The target is an N-acetyltransferase domain-containing protein.

Target sequence: MSDVSAVEIVPFSIEHKQAFRDLNVEWISKYFKMEESDYKSLDHPQEYILDKGGYIAMALIDRKAVGSCALIKMAQDGNYEVAKMGVDPSIHGQGIGKQLGIHVINKAKELGATRLYIESNRILVPAVSLYKKLGFQEVSGIESPYERCDIQMEMILV

Starting nanobody, numbered sequentially along the chain: EVQLVESGGGLVQPGGSLTLSCAASGFVSSIYIAAWYRQAPGKKRELVAGIEDPEGTDYMDSVKGRFTISRDNAKNSVYLQMNSLRAEDTAVYYCAALIKLRGLSGNGKAYWGQGTLVTVSS

In silico complex, binder last:
Amino acid sequence: MSDVSAVEIVPFSIEHKQAFRDLNVEWISKYFKMEESDYKSLDHPQEYILDKGGYIAMALIDRKAVGSCALIKMAQDGNYEVAKMGVDPSIHGQGIGKQLGIHVINKAKELGATRLYIESNRILVPAVSLYKKLGFQEVSGIESPYERCDIQMEMILV
Amino acid sequence: EVQLVESGGGLVQPGGSLTLSCAASGFVSSIYIAAWYRQAPGKKRELVAGIEDPEGTDYMDSVKGRFTISRDNAKNSVYLQMNSLRAEDTAVYYCAALIKLRGLSGNGKAYWGQGTLVTVSS
């Protein structure tokens, strides 16, 4: 592509279900192992994310889904988890992850969020670097049930 | 069993250079992602640099232009060239790598070295 691709970010709809699943299965299964909550969220996003007050953003180029990012509403009021950030490997380096991150932060503010939370792994350098640049800070003393998680981050929203 | 072994740390004067090496041993098929983290006394472990196949590199702001991460896939090795060293670069440097083991499809595992001390002092 001779210039920056025109990226359109839209809310998830049923036509995006397969792409949402595939974009995230790609990095999870390549680097880690799929866990039970991954199957729930990726196979049934309506039930486990949207119906519970969450949100899913899809990034499109020429109407093709090339990225996703989800907000999962947590039990504590005002808390949302940023999760399921997946970007098509063939278009990495074009800023899609940053655009999705900015979009879901703004969406979280519209939903009344006061805190965003992320679970990740330190070896996923592009992700950790991106979240720090977006304003997330590492937190400690929080247990995670996920084997792949070794860093937790948060952003306080005002 | 896979092990990451760092080397190349030591004492160096401000403005000097060091090259850190990290070699992966064992039944390694490939390295998906490699990174250097560092931890100074009393500070949190922080990302210094990362490299991902086929992606480029990423650096923390304070080391951009001074440090270069690279890898040699034939040797299963990762390097950190550190130039124009400053006292604030003093830390234990840790190599990390997401490694695909031979005989496993699609499953990588993250490994960490034991660390190598870099001291920048007059």
């Amino acid at each position: 592509m001779s210039d920056v691709s025109a990226v359109e970010i839209v809310p998830f709809s049923i036509e995006h279900k397969q792409a949402f699943r595939d974009l995230n299965v790609e990095w999870i299964s390549k680097y880690f192992k799929m866990e039970e909550s991954d199957y729930k969220s990726l196979d049934h996003p309506q039930e486990y994310i949207l119906d519970k007050g969450g949100y899913i953003a899809m990034a499109l180029i020429d109407r093709k889904a090339v990225g996703s990012c989800a907000l999962i509403k947590m039990a504590q009021d005002g808390n949302y988890e940023v999760a399921k950030m997946g970007v098509d490997p063939s278009i990495h380096g074009q800023g899609i992850g940053k655009q999705l991150g900015i979009h879901v932060i703004n969406k979280a503010k519209e939903l009344g969020a006061t805190r965003l939370y992320i679970e990740s792994n330190r070896i996923l350098v592009p992700a950790v670097s991106l979240y720090k640049k977006l304003g997330f800070q590492e937190v400690s003393g929080i247990e995670s049930p996920y084997e792949r998680c070794d860093i937790q981050m948060e952003m306080i929203l005002v | 069993e896979v092990q990451l072994v760092e080397s190349g740390g030591g004492l160096v004067q401000p403005g000097g250079s060091l090259t850190l090496s990290c070699a992966a041993s064992g039944f390694v098929s490939s390295i998906y992602i490699a990174a250097w983290y560092r931890q100074a006394p009393g500070k949190k472990r922080e990302l210094v640099a990362g490299i991902e196949d086929p992606e480029g590199t990423d650096y923390m702001d304070s080391v951009k232009g001074r440090f270069t991460i690279s890898r040699d896939n034939a040797k299963n090795s990762v390097y950190l060239q550190m130039n124009s060293l400053r006292a604030e670069d003093t830390a234990v440097y840790y190599c990390a790598a997401l490694i695909k083991l031979r005989g496993l499809s699609g499953n990588g595992k993250a490994y960490w070295g034991q660390g190598t001390l870099v001291t920048v002092s007059s």

All structures and binding effects here are computed rather than measured, and may be mistaken.

## Variant 1: G108F

G108F replaces a glycine in the binder's CDR3 whose backbone hydrogen-bonds to that of target Y31. The variant ranks worse than the starting design, which remains the baseline. The model cannot place it reliably, perhaps because an aromatic ring crowds this close approach of two backbones.

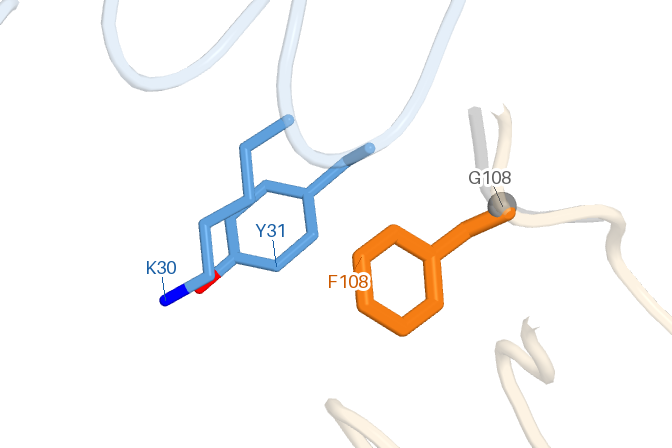
G108F laid onto the baseline pose, with the old residue gray, the new side chain orange, and target K30 and Y31 blue. The close-ups each come from a single predicted structure, whose polar contacts are dashed; the text follows the consensus of the predictions, so the two can differ.

## Variant 2: A96I

A96I enlarges a CDR3 alanine that grazes target I123. The predicted effect is strongly negative, and the edit is dropped. No dependable pose emerges; there may be too little room for a branched side chain.

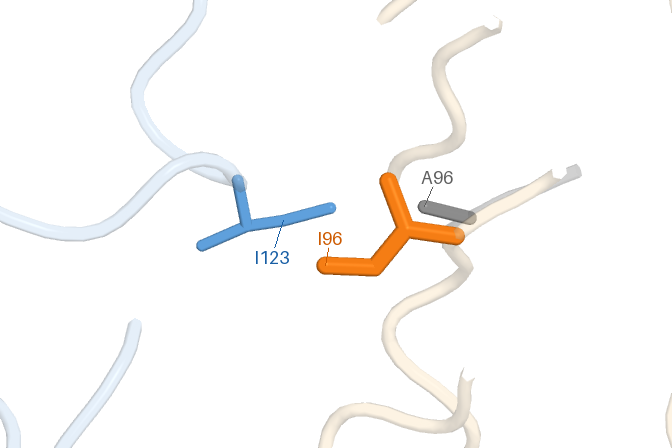
A96I with target I123.

## Variant 3: E55F/G108N

E55F/G108N changes a CDR2 glutamate with no consistent target contact and the glycine bonded to target Y31. The pair ranks about level with the baseline and is not kept. F55 rests against target P89 and H92. N108 contacts target K33, E147 and R148, hydrogen-bonding to E147 and the K33 backbone. These gains may simply offset the lost bond to Y31.

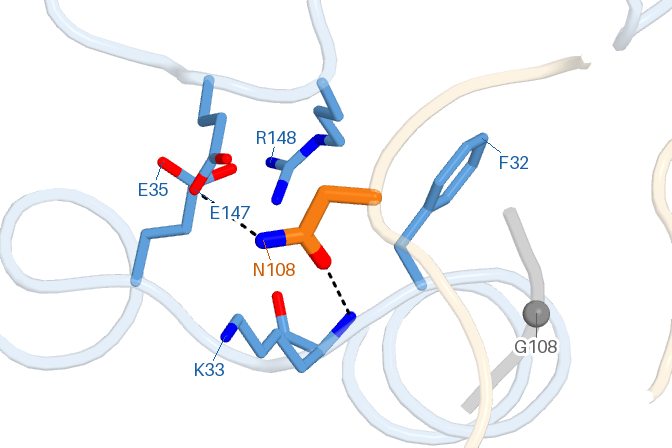
G108N, with the old binder laid onto the new pose, and target F32, K33, E35, E147 and R148.

## Variant 4: L98T

L98T alters a CDR3 leucine that lies against target Y31 and I123. By the model, this variant is much less likely to bind, so leucine stays. Its placement is uncertain, but a short, polar threonine plausibly covers these hydrophobic side chains poorly.

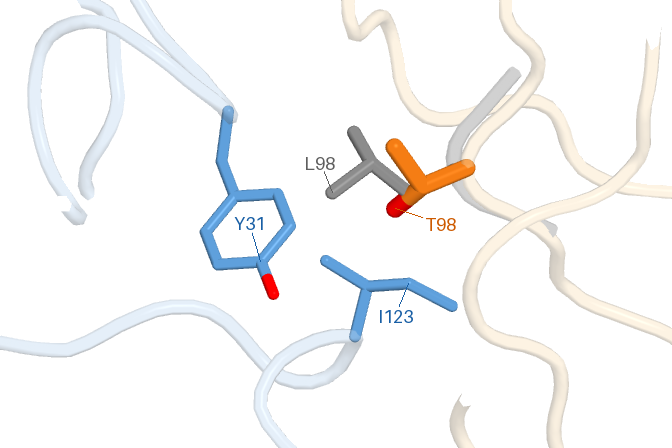
L98T laid onto the baseline pose, with target Y31 and I123.

## Variant 5: Y32P/G50K

Y32P/G50K replaces a CDR1 tyrosine touching target Y31 and a CDR2 glycine just brushing target V125. The result is a far poorer predicted binder and is set aside. No reliable complex is modelled. Proline could distort the loop, or lysine could crowd V125, and the two effects cannot be separated.

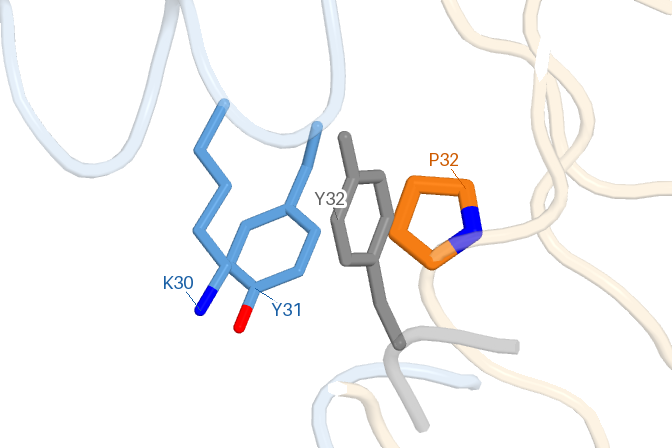
Y32P with target K30 and Y31.

## Variant 6: D58V/A110V

D58V/A110V edits CDR2 and CDR3. D58 touches target V125 and hydrogen-bonds to target S129, while A110 has no lasting contact. The variant ranks far better and becomes the baseline.

V58 gives up the hydrogen bond and sits against target V125 and P126, and V110 reaches target I123. Both add nonpolar contact to a hydrophobic stretch, which probably explains the gain, though neither can be credited alone.

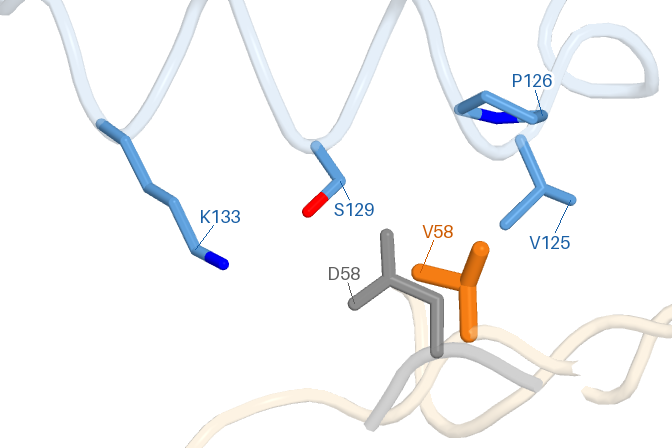
D58V with target V125, P126, S129 and K133.

## Variant 7: L98V

L98V shortens the leucine, which in this baseline contacts target Y31. The predicted effect is large and negative, leaving the baseline unchanged. The model finds no convincing pose. Since valine is hydrophobic yet fares like threonine, leucine's reach and shape seem to matter.

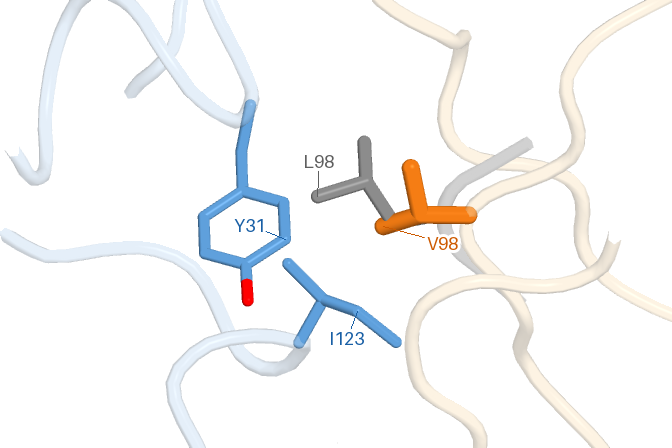
L98V with target Y31 and I123.

## Variant 8: N107G

N107G removes a CDR3 side chain that leans on target F32 and K33. This is a better predicted binder, and the edit is carried forward. G107 only skims target S29 through F32, but binder L98 regains contact with target I123. Glycine may let the loop settle more comfortably.

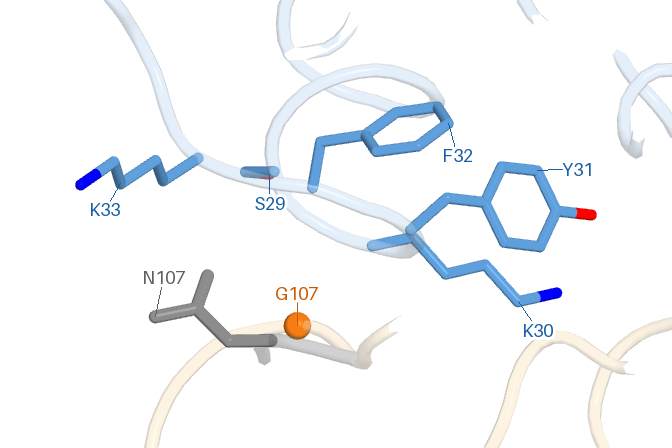
N107G with target S29, K30, Y31, F32 and K33.

## Variant 9: G108Y

G108Y substitutes tyrosine for the glycine bonded to the backbone of target Y31. It ranks far worse and is discarded. The hydrogen bond disappears, Y108 scarcely reaches target K30, and binder V58 loses target P126. As with phenylalanine, a bulky ring seems not to fit here.

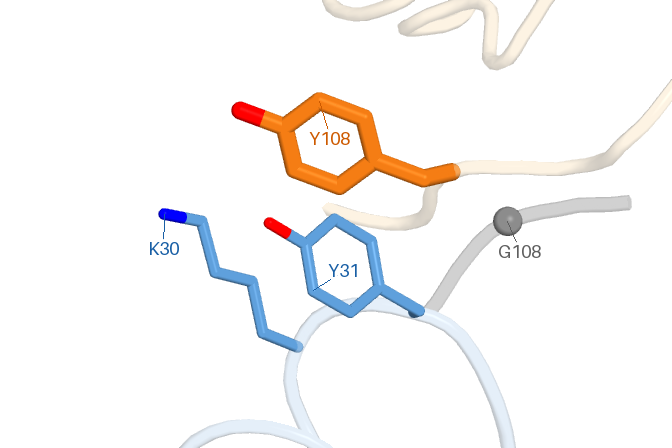
G108Y with target K30 and Y31.

## Variant 10: E52Y/V110A

E52Y/V110A replaces a CDR2 glutamate hydrogen-bonded to target Y31 and trims the valine touching target I123. The predicted effect is roughly neutral, and neither edit is kept. Y52 meets target P126, and A110 still touches I123. Binder Y32 gains target K30 and binder I33 gains target L124 and V125, while V58 loses P126. Gains and losses may cancel.

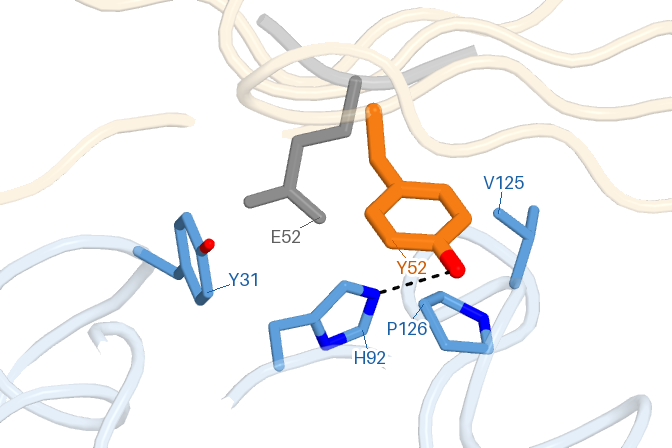
E52Y with target Y31, H92, V125 and P126.

## Variant 11: I33A/L98F

I33A/L98F shrinks a CDR1 residue and enlarges a CDR3 residue, both in contact with target Y31 and I123. The model makes binding much less likely, so the baseline stands.

A33 keeps both partners, but F98 keeps only Y31. Binder Y32 and G108 lose their links to Y31, although binder D53 gains a backbone hydrogen bond with target K30. Redistributing the bulk apparently upsets the fit around Y31, and either edit could be responsible.

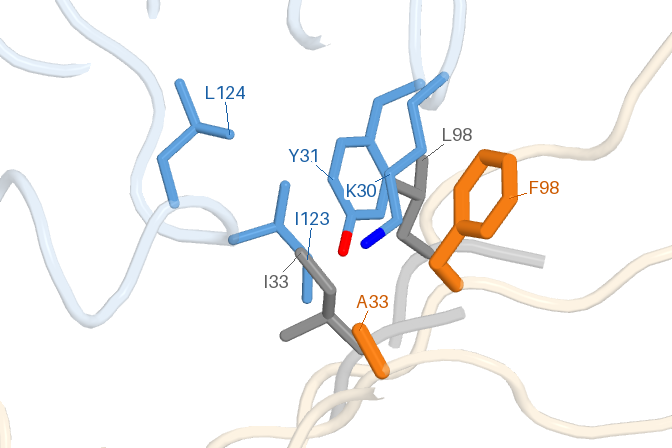
I33A/L98F with target K30, Y31, I123 and L124.

## Variant 12: G50N

G50N adds a polar side chain where glycine lightly touches target V125. The variant is a much poorer predicted binder and is dropped. N50 presses on V125, while binder V58 loses target V125 and P126, and framework K44 loses its hydrogen bond to the backbone of target E138. The asparagine may wedge the surfaces apart.

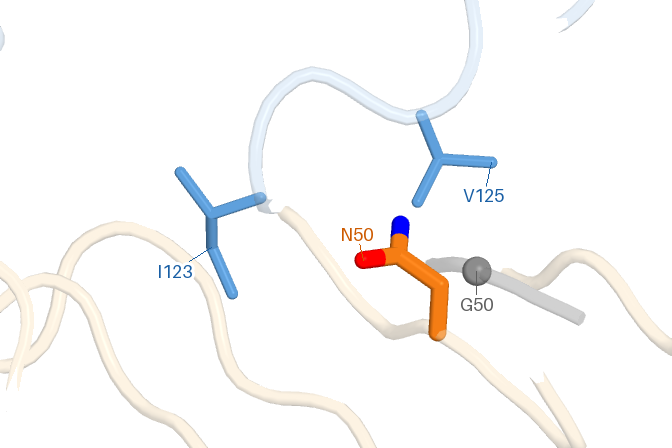
G50N with target I123 and V125.

## Variant 13: E52V

E52V exchanges the glutamate hydrogen-bonded to target Y31 for a small nonpolar residue. The predicted effect is positive, making this the baseline. V52 lies against target P126, and binder Y32 picks up target K30. Unlike in the variant carrying Y52, V58 also keeps P126, suggesting that a compact side chain shares this surface more easily.

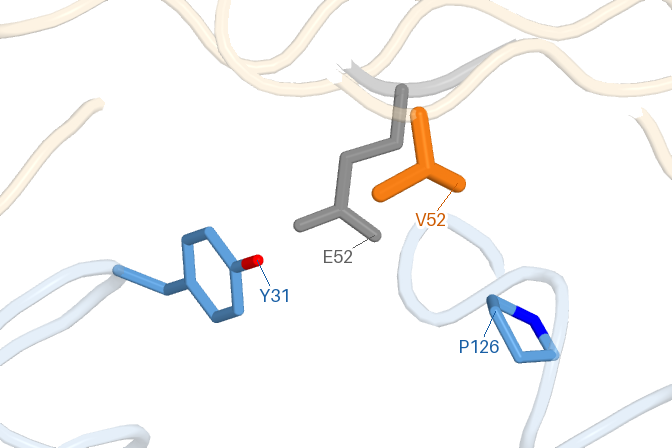
E52V with target Y31 and P126.

## Variant 14: E55Q/V110Y

E55Q/V110Y neutralizes a glutamate now touching target H92 and enlarges the valine on target I123. The pair ranks far worse and is not adopted. With no trustworthy pose, contacts cannot explain the result. Crowding by tyrosine is plausible, but E55Q may contribute.

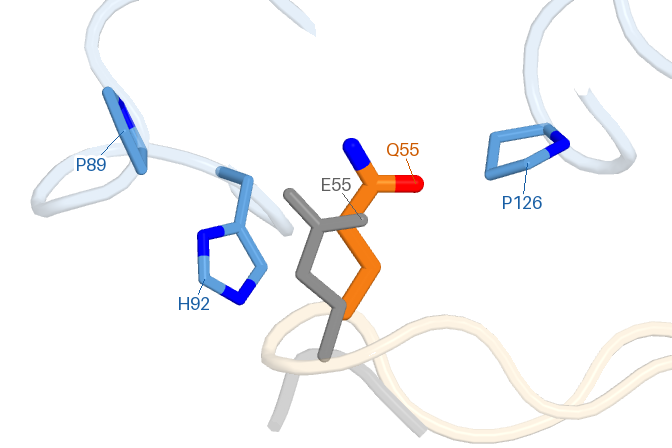
E55Q laid onto the baseline pose, with target P89, H92 and P126.

## Variant 15: I33W/E55N

I33W/E55N changes the isoleucine against target Y31 and I123 and the glutamate against target H92. By the model, the variant is far less likely to bind, and both edits are dropped. Its position on the target is unresolved. Tryptophan may be too large for the site, though its effect is not isolated.

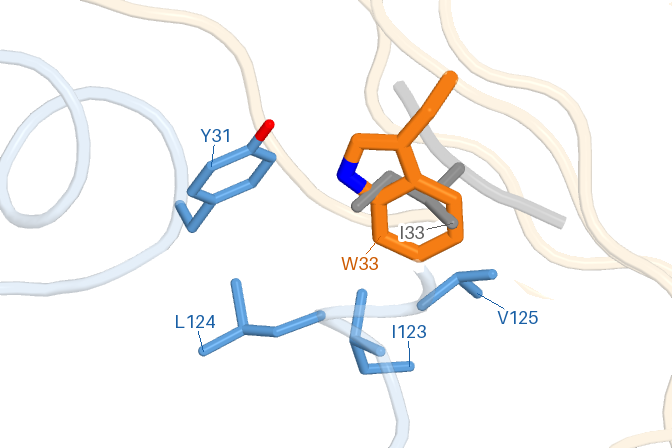
I33W with target Y31, I123, L124 and V125.

## Variant 16: Y32L

Y32L replaces the binder tyrosine resting on target K30 and Y31. The variant ranks about the same, and the baseline is retained. L32 keeps only the Y31 contact, so neither the aromatic ring nor the K30 contact appears essential.

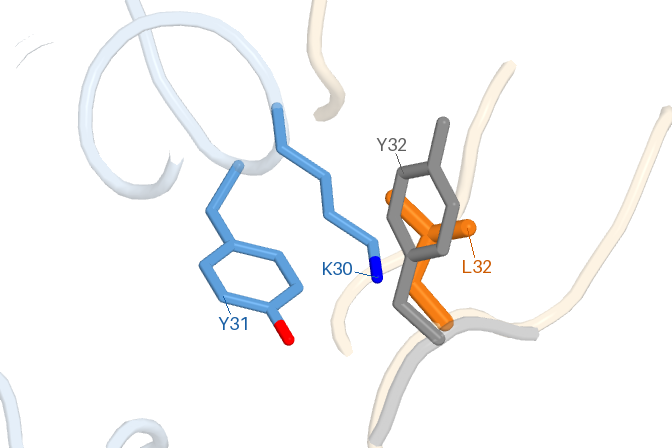
Y32L with target K30 and Y31.

## What the predictions favor

The best design is variant 13, which carries E52V/D58V/N107G/A110V. It ranks far better than the start, and its interface is modelled with confidence.

Final sequence: EVQLVESGGGLVQPGGSLTLSCAASGFVSSIYIAAWYRQAPGKKRELVAGIVDPEGTVYMDSVKGRFTISRDNAKNSVYLQMNSLRAEDTAVYYCAALIKLRGLSGGGKVYWGQGTLVTVSS

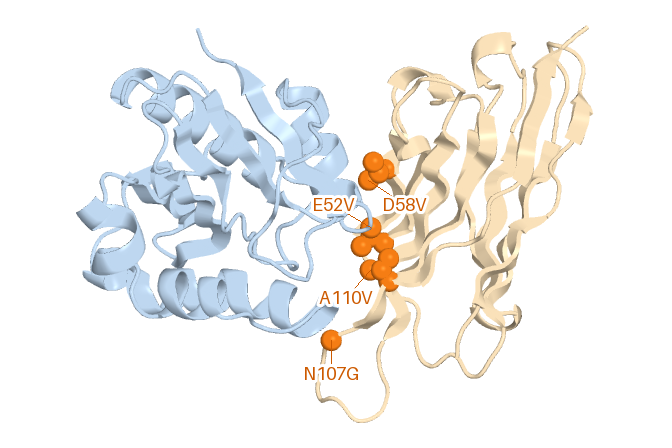
The final complex, with the target pale blue, the binder pale orange, and side chains that differ from the start as orange spheres.

The predictions favor modestly sized hydrophobic side chains over target Y31, I123, V125 and P126. Binder I33 and L98 bridge Y31 and I123, with leucine preferred at 98. Binder V110 adds to the cover on I123, L47 and V58 meet V125, and V52 and V58 share P126. Binder position 32 accepts tyrosine or leucine.

Backbone hydrogen bonds complement this packing. In the final model, binder G107 and G108 pair with the backbone of target S29, K30 and Y31. Framework Y37 and K44 bond to the backbones of target R122 and E138, respectively, and W112 lies against R122, although no variant tests these framework residues.

The predictions argue against shortening binder L98, placing aromatic rings at 108, or enlarging G50 or A96. Large rings at binder positions 33, 98 and 110 are also suspect, though that evidence comes only from paired edits.